The starting design is a nanobody of 125 residues directed against the protein FlhE from Halomonas. Both chains are numbered sequentially as shown, so binder positions follow no antibody numbering scheme.

Target sequence: MKLRTALALVGMLVAADAHATGSWSQQVPGPLLTSPGRTVETLLSPPDAASLSGQLVTRVRWRFDHDSAPGGFEGSLCHQEACVEVIHPFGWTDALYGKPADRSLHFRFRRLSPQGPPIKIRYLQVIVDYR

Starting nanobody: QVQLQESGGGTVQPGGSLKLSCSAAPEDTLRIDYAGWFRQAPGQEREFVAGISWIGDNTYYADSVKGRFTISRDNAMNAVYLQMNSVKAEDTAVYYCAALRDYYYGGGLGFTIYWGQGTQVTVSS

All structures and changes in binding described here are computed, and none has been measured.

The nanobody sits against the target's strands and neighbouring loops. In CDR3, Phe111 lies across target Arg61, Trp62, Arg63, Gln125 and Ile127, Asp102 forms a salt bridge with Arg63, and the Leu109 backbone bonds to Ser25. Binder Tyr34, Ala98, Leu100 and Ile113 gather around target Phe90. CDR2 meets the target loop carrying Asp65 and His66, while framework Phe38 and Phe48 rest on target His88, and Trp115 on Trp92.

The first variant, p.Tyr34Gln, replaces a CDR1 ring that lies against target Phe90. Its predicted binding strength seems higher than that of the starting design, and it becomes the running best. Gln34 keeps the Phe90 contact and adds hydrogen bonds to target Arg63 and the Phe64 backbone. A flexible amide probably reaches polar partners that the rigid ring could not.

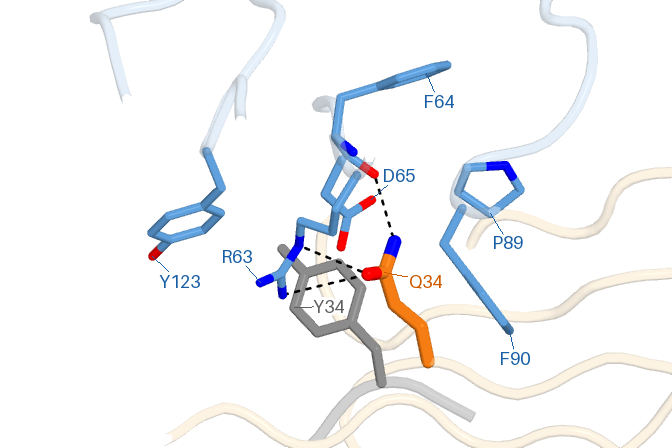
Binder p.Tyr34Gln near target Arg63, Phe64 and Phe90, with the old side chain in gray, the new one in orange and target residues in blue. The close-ups each come from a single predicted structure, whose polar contacts are dashed; only those that persist from model to model count as bonds in the text.

In p.Asn58Arg/p.Gly107Ser, a CDR2 asparagine that hydrogen-bonds to the backbone and side chain of target His66 changes along with a CDR3 glycine that has no lasting contact. For this binder, the pair is predicted to hinder binding severely. No reliable placement emerges. Arginine may be too long to reproduce the close bonds to His66, although the serine could also contribute.

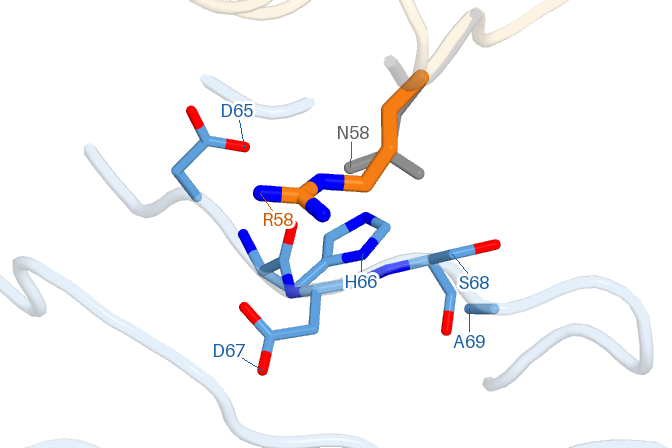
Binder p.Asn58Arg, laid onto the earlier pose, beside target Asp65, His66 and Asp67.

The mutation p.Asn58Ser changes the same His66 partner on its own. Introduced into this binder, it is a large setback for predicted binding, again without a dependable pose. Serine is polar but shorter, so the site appears to need the particular reach and bonding geometry of asparagine.

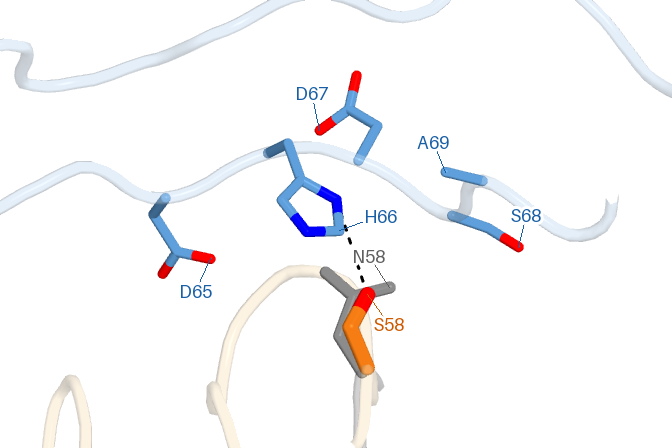
Binder p.Asn58Ser beside target Asp65, His66 and Asp67.

In CDR3, p.Leu100Phe enlarges a side chain that touches target Arg63 and Phe90. Applied to the running best, it disfavors binding in the model. The ring keeps both partners, but the pose moves: binder Phe38 gains contact with Phe90, while Ala98 and Ile113 lose theirs, and Ile113 also leaves Gly91. The added bulk seems to displace its neighbours.

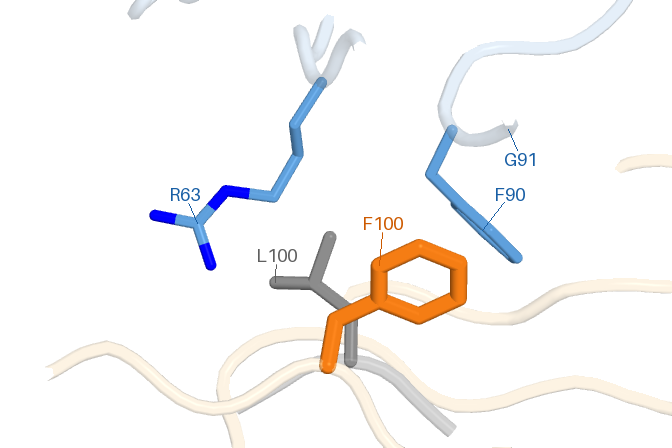
Binder p.Leu100Phe with target Arg63, Phe90 and Gly91.

With p.Leu100Trp, the leucine against Arg63 and Phe90 gives way to the largest aromatic residue. This variant shows poorer predicted binding, and its position on the target is uncertain. Both results suggest a space better suited to a branched aliphatic chain than to a ring.

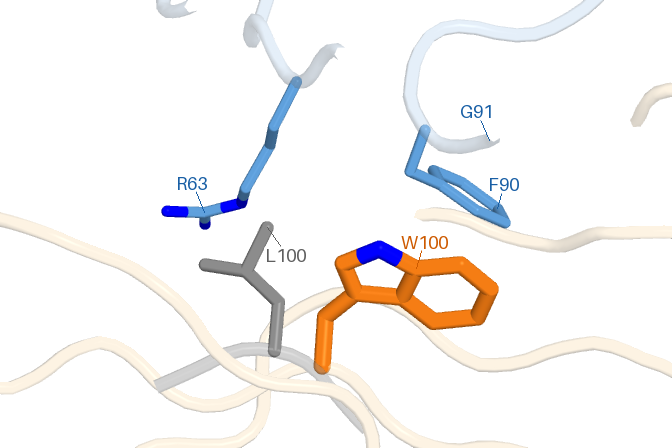
Binder p.Leu100Trp with target Arg63, Phe90 and Gly91.

The variant p.Tyr60Phe/p.Gly106Ile alters a CDR2 tyrosine that bonds to target His66 and lies against His66 and Pro89, together with a CDR3 glycine lacking stable contacts. It may well bind less tightly than the running best, according to the prediction. Phe60 retains the ring contacts without the hydrogen bond, and Ile106 finds no steady partner. In the shifted pose, framework contacts grow, but binder Ile55 and Asn58 lose packing against Asp65 and His66, respectively. The missing hydroxyl is a plausible cause, though it is not isolated here.

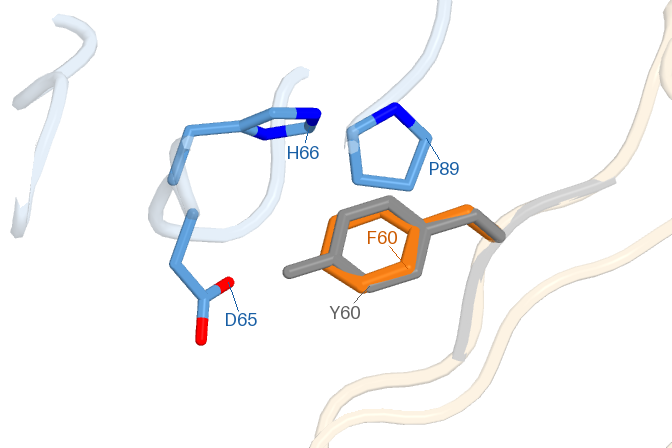
Binder p.Tyr60Phe near target Asp65, His66 and Pro89, with the old binder laid onto the new pose.

The single mutation p.Tyr60Val removes both the hydroxyl that bonds to His66 and the ring that covers His66 and Pro89. Computed binding strength seems lower than for the running best. Valine only grazes target His66, Ile87 and Pro89, and as the binder shifts, its Ile55 leaves Asp65 and Tyr123. Tyrosine appears to steady CDR2 through both its reach and its polar tip.

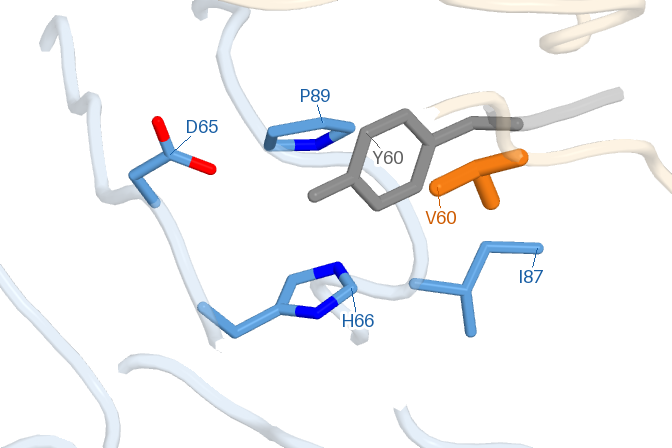
Binder p.Tyr60Val with target Asp65, His66, Ile87 and Pro89.

Also in CDR2, p.Ser53Tyr replaces a small residue hydrogen-bonded to target Asp65. For this binder, it is expected to hinder binding greatly. The model settles on no clear arrangement. Tyrosine retains a hydroxyl but holds it much farther from the backbone, probably overshooting Asp65 and crowding the loop.

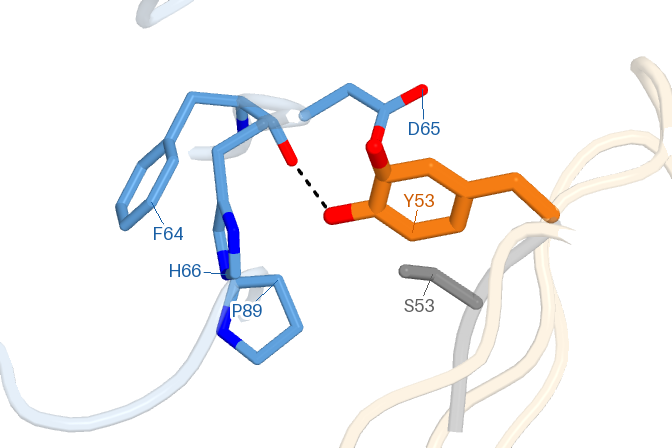
Binder p.Ser53Tyr with target Phe64, Asp65, His66 and Pro89.

The mutation p.Phe111Val shrinks the CDR3 residue spanning target Arg61, Trp62, Arg63, Gln125 and Ile127. Once introduced, it is a major setback for modelled binding and leaves no trustworthy pose. Long polar side chains such as arginine and glutamine have stems that can cradle a ring, and valine presumably covers too little of this surface.

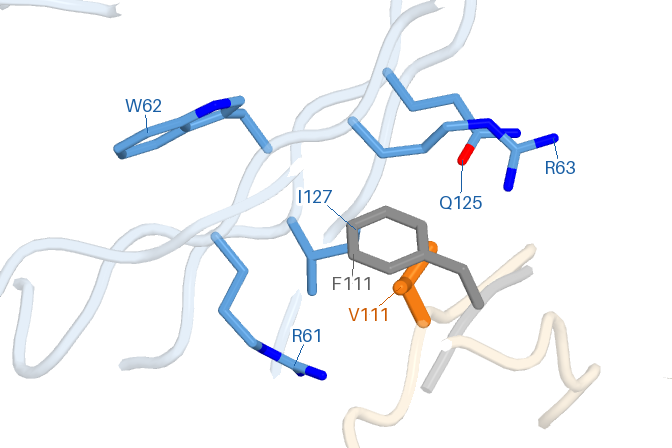
Binder p.Phe111Val with target Arg61, Trp62, Arg63, Gln125 and Ile127.

Next door, p.Gly110Tyr adds a side chain where glycine only brushes target Gln125. Applied to the running best, it strongly favors predicted binding and is carried forward. Tyr110 lies over target Ser23, Trp24, Ser25 and Ile127 and hydrogen-bonds to the Ser23 backbone. Binder Phe38, Ile55 and Tyr60 also gain contacts, although Gln34 loses its bond to Arg63. The likely benefit is that the ring covers previously unused strand surface while also finding a polar partner.

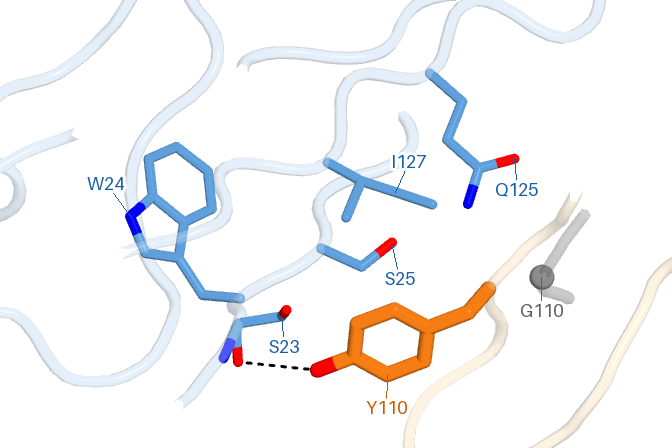
Binder p.Gly110Tyr with target Ser23, Trp24, Ser25, Gln125 and Ile127.

The variant p.Leu109Thr/p.Phe111Ile changes the residues flanking that tyrosine. The Leu109 backbone bonds to target Ser25, Gln27 and Gln125, while Phe111 fills its usual site and bonds through its backbone to Arg61. The variant shows much poorer computed binding, with no well-defined complex. Loss of the ring would fit the valine result, but both new residues branch close to the backbone, and either might disturb the loop's hydrogen bonds.

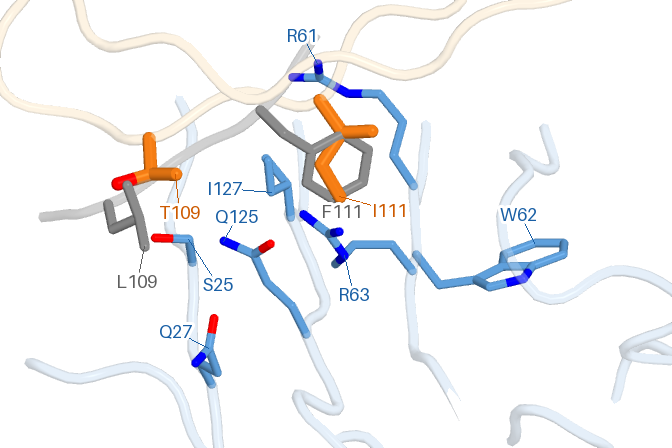
Binder p.Leu109Thr/p.Phe111Ile with target Ser25, Gln27, Arg61, Arg63 and Gln125.

In p.Ser53Gln/p.Ile113Val, the serine bonded to target Asp65 is lengthened, and a CDR3 isoleucine touching Phe90 and Trp92 is shortened. On the model's evidence, this variant may well bind far less tightly than the running best. Gln53 rests against Asp65 but bonds to the His66 backbone instead, and Val113 keeps only Phe90. The pose shifts, breaking backbone bonds from binder Trp54 and Ile55 to Asp65 and bringing binder Asp102 near that like charge. Crowding at position 53 would agree with the tyrosine result, though the valine may share responsibility.

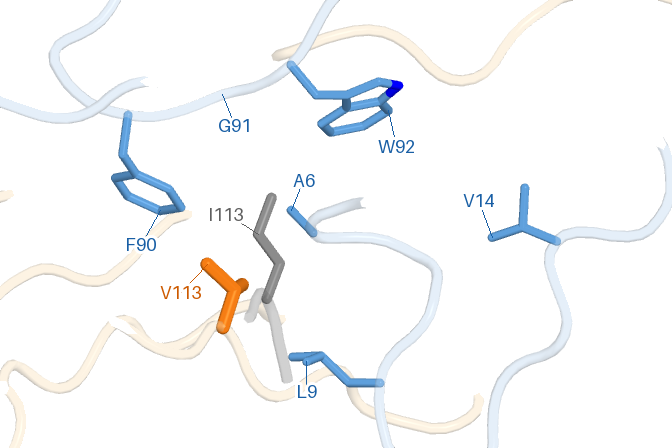
Binder p.Ile113Val with target Phe90, Gly91 and Trp92.

The pair p.Asp33Ser/p.Gly108Arg changes a CDR1 and a CDR3 residue, neither in steady contact with the target. Predicted binding strength seems higher than for the running best, and both mutations are kept. Ser33 hydrogen-bonds to target Arg63, while Arg108 bonds to Gln26 and the Ser25 backbone and lies against Pro47. As the pose adjusts, binder Asn58 and Tyr60 gain bonds to Asp65, while Trp54 and Ile55 lose theirs. Both new side chains plausibly help by adding polar contacts, but their contributions cannot be separated.

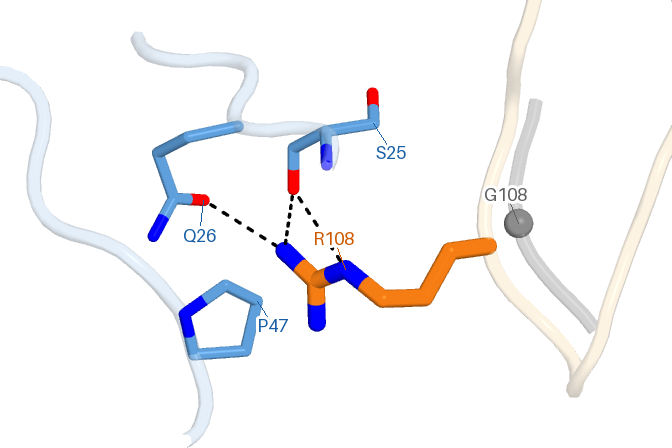
Binder p.Gly108Arg with target Ser25, Gln26 and Pro47.

The mutation p.Leu109Arg places another positive charge in CDR3, at a residue whose backbone bonds to target Ser25 and Gln125. For this binder, it sharply hinders predicted binding, and no credible pose remains. Repulsion from nearby target Arg63 or the adjacent binder Arg108 is possible, but the backbone contacts alone do not explain the result.

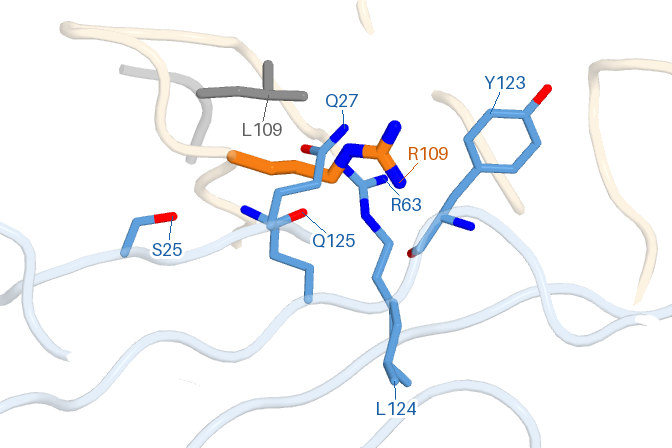
Binder p.Leu109Arg, laid onto the earlier pose, near target Ser25, Arg63 and Gln125.

In p.Leu109Phe/p.Tyr114Phe, the leucine with those backbone bonds becomes aromatic, and a CDR3 tyrosine without a lasting target contact loses its hydroxyl. Introduced together, the mutations are a setback for computed binding. The pose moves, yet Phe109 preserves the bonds to Ser25 and Gln125, and Phe114 gains no steady partner. The contacts leave this decline unexplained.

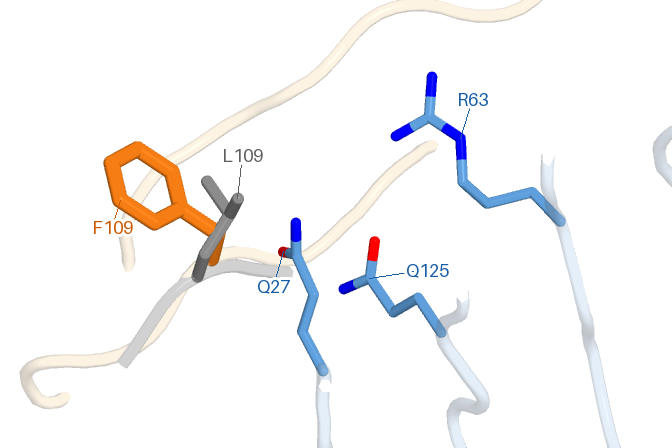
Binder p.Leu109Phe with target Gln27, Arg63 and Gln125.

The variant p.Gly36Met/p.Tyr60Phe changes a CDR1 glycine that skims target Phe90, and the tyrosine that now bonds to Asp65 and the His66 backbone. Applied to the running best, it heavily disfavors predicted binding. Met36 reaches target His88, Pro89 and Phe90, while Phe60 keeps its ring contacts but loses its hydrogen bonds. The binder shifts, separating Ser33 from Arg63 and Phe38 from Phe90. The lost hydroxyl and crowding by methionine could each outweigh the added contact.

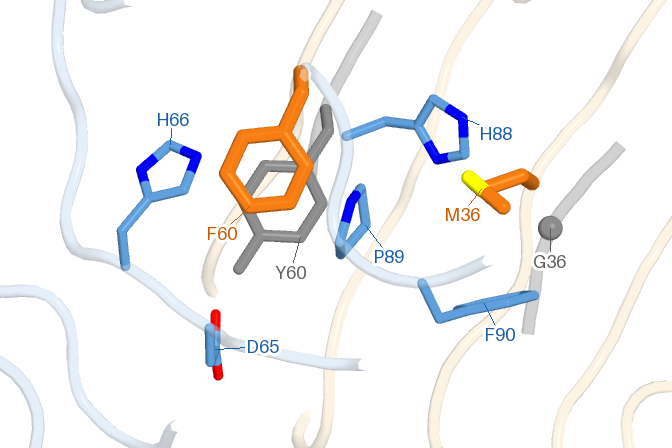
Binder p.Gly36Met/p.Tyr60Phe with target Asp65, His66, His88, Pro89 and Phe90.

The best design overall carries p.Asp33Ser/p.Tyr34Gln/p.Gly108Arg/p.Gly110Tyr. It is predicted to bind far better than the starting nanobody, with a confidently modelled interface.

Final nanobody: QVQLQESGGGTVQPGGSLKLSCSAAPEDTLRISQAGWFRQAPGQEREFVAGISWIGDNTYYADSVKGRFTISRDNAMNAVYLQMNSVKAEDTAVYYCAALRDYYYGGRLYFTIYWGQGTQVTVSS

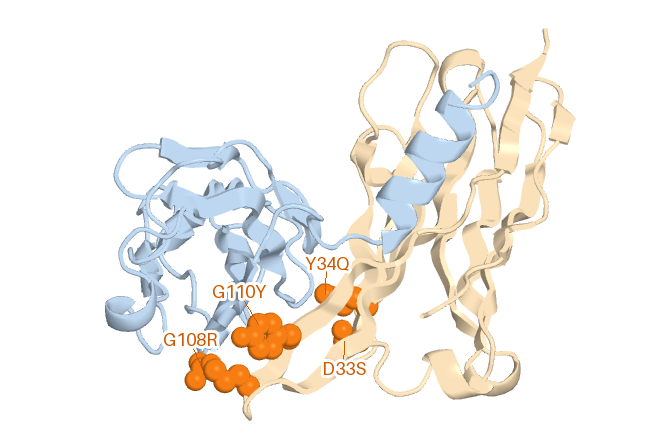
The final complex, with the target in pale blue, the binder in pale orange and side chains that differ from the start as orange spheres.

Against this target, the predictions favor aromatic coverage of the strands, with binder Phe111 over target Arg61 to Arg63 and Tyr110 over Ser23 to Ser25, next to a retained Leu109. The Asp65 and His66 loop is best served by closely fitted polar groups: a small Ser53, the amide of Asn58 and the ring and hydroxyl of Tyr60. Around target Phe90 and Arg63, the models prefer the moderate bulk of Leu100 and a flexible, polar Gln34, and they retain the Asp102 salt bridge. Ser33 and Arg108 are supported as a pair. The predictions argue against enlarging position 53, placing rings at 100, shrinking 111, charging 109 or replacing Asn58 and Tyr60. Added bulk looks most promising where it covers free target surface and leaves the existing network largely intact.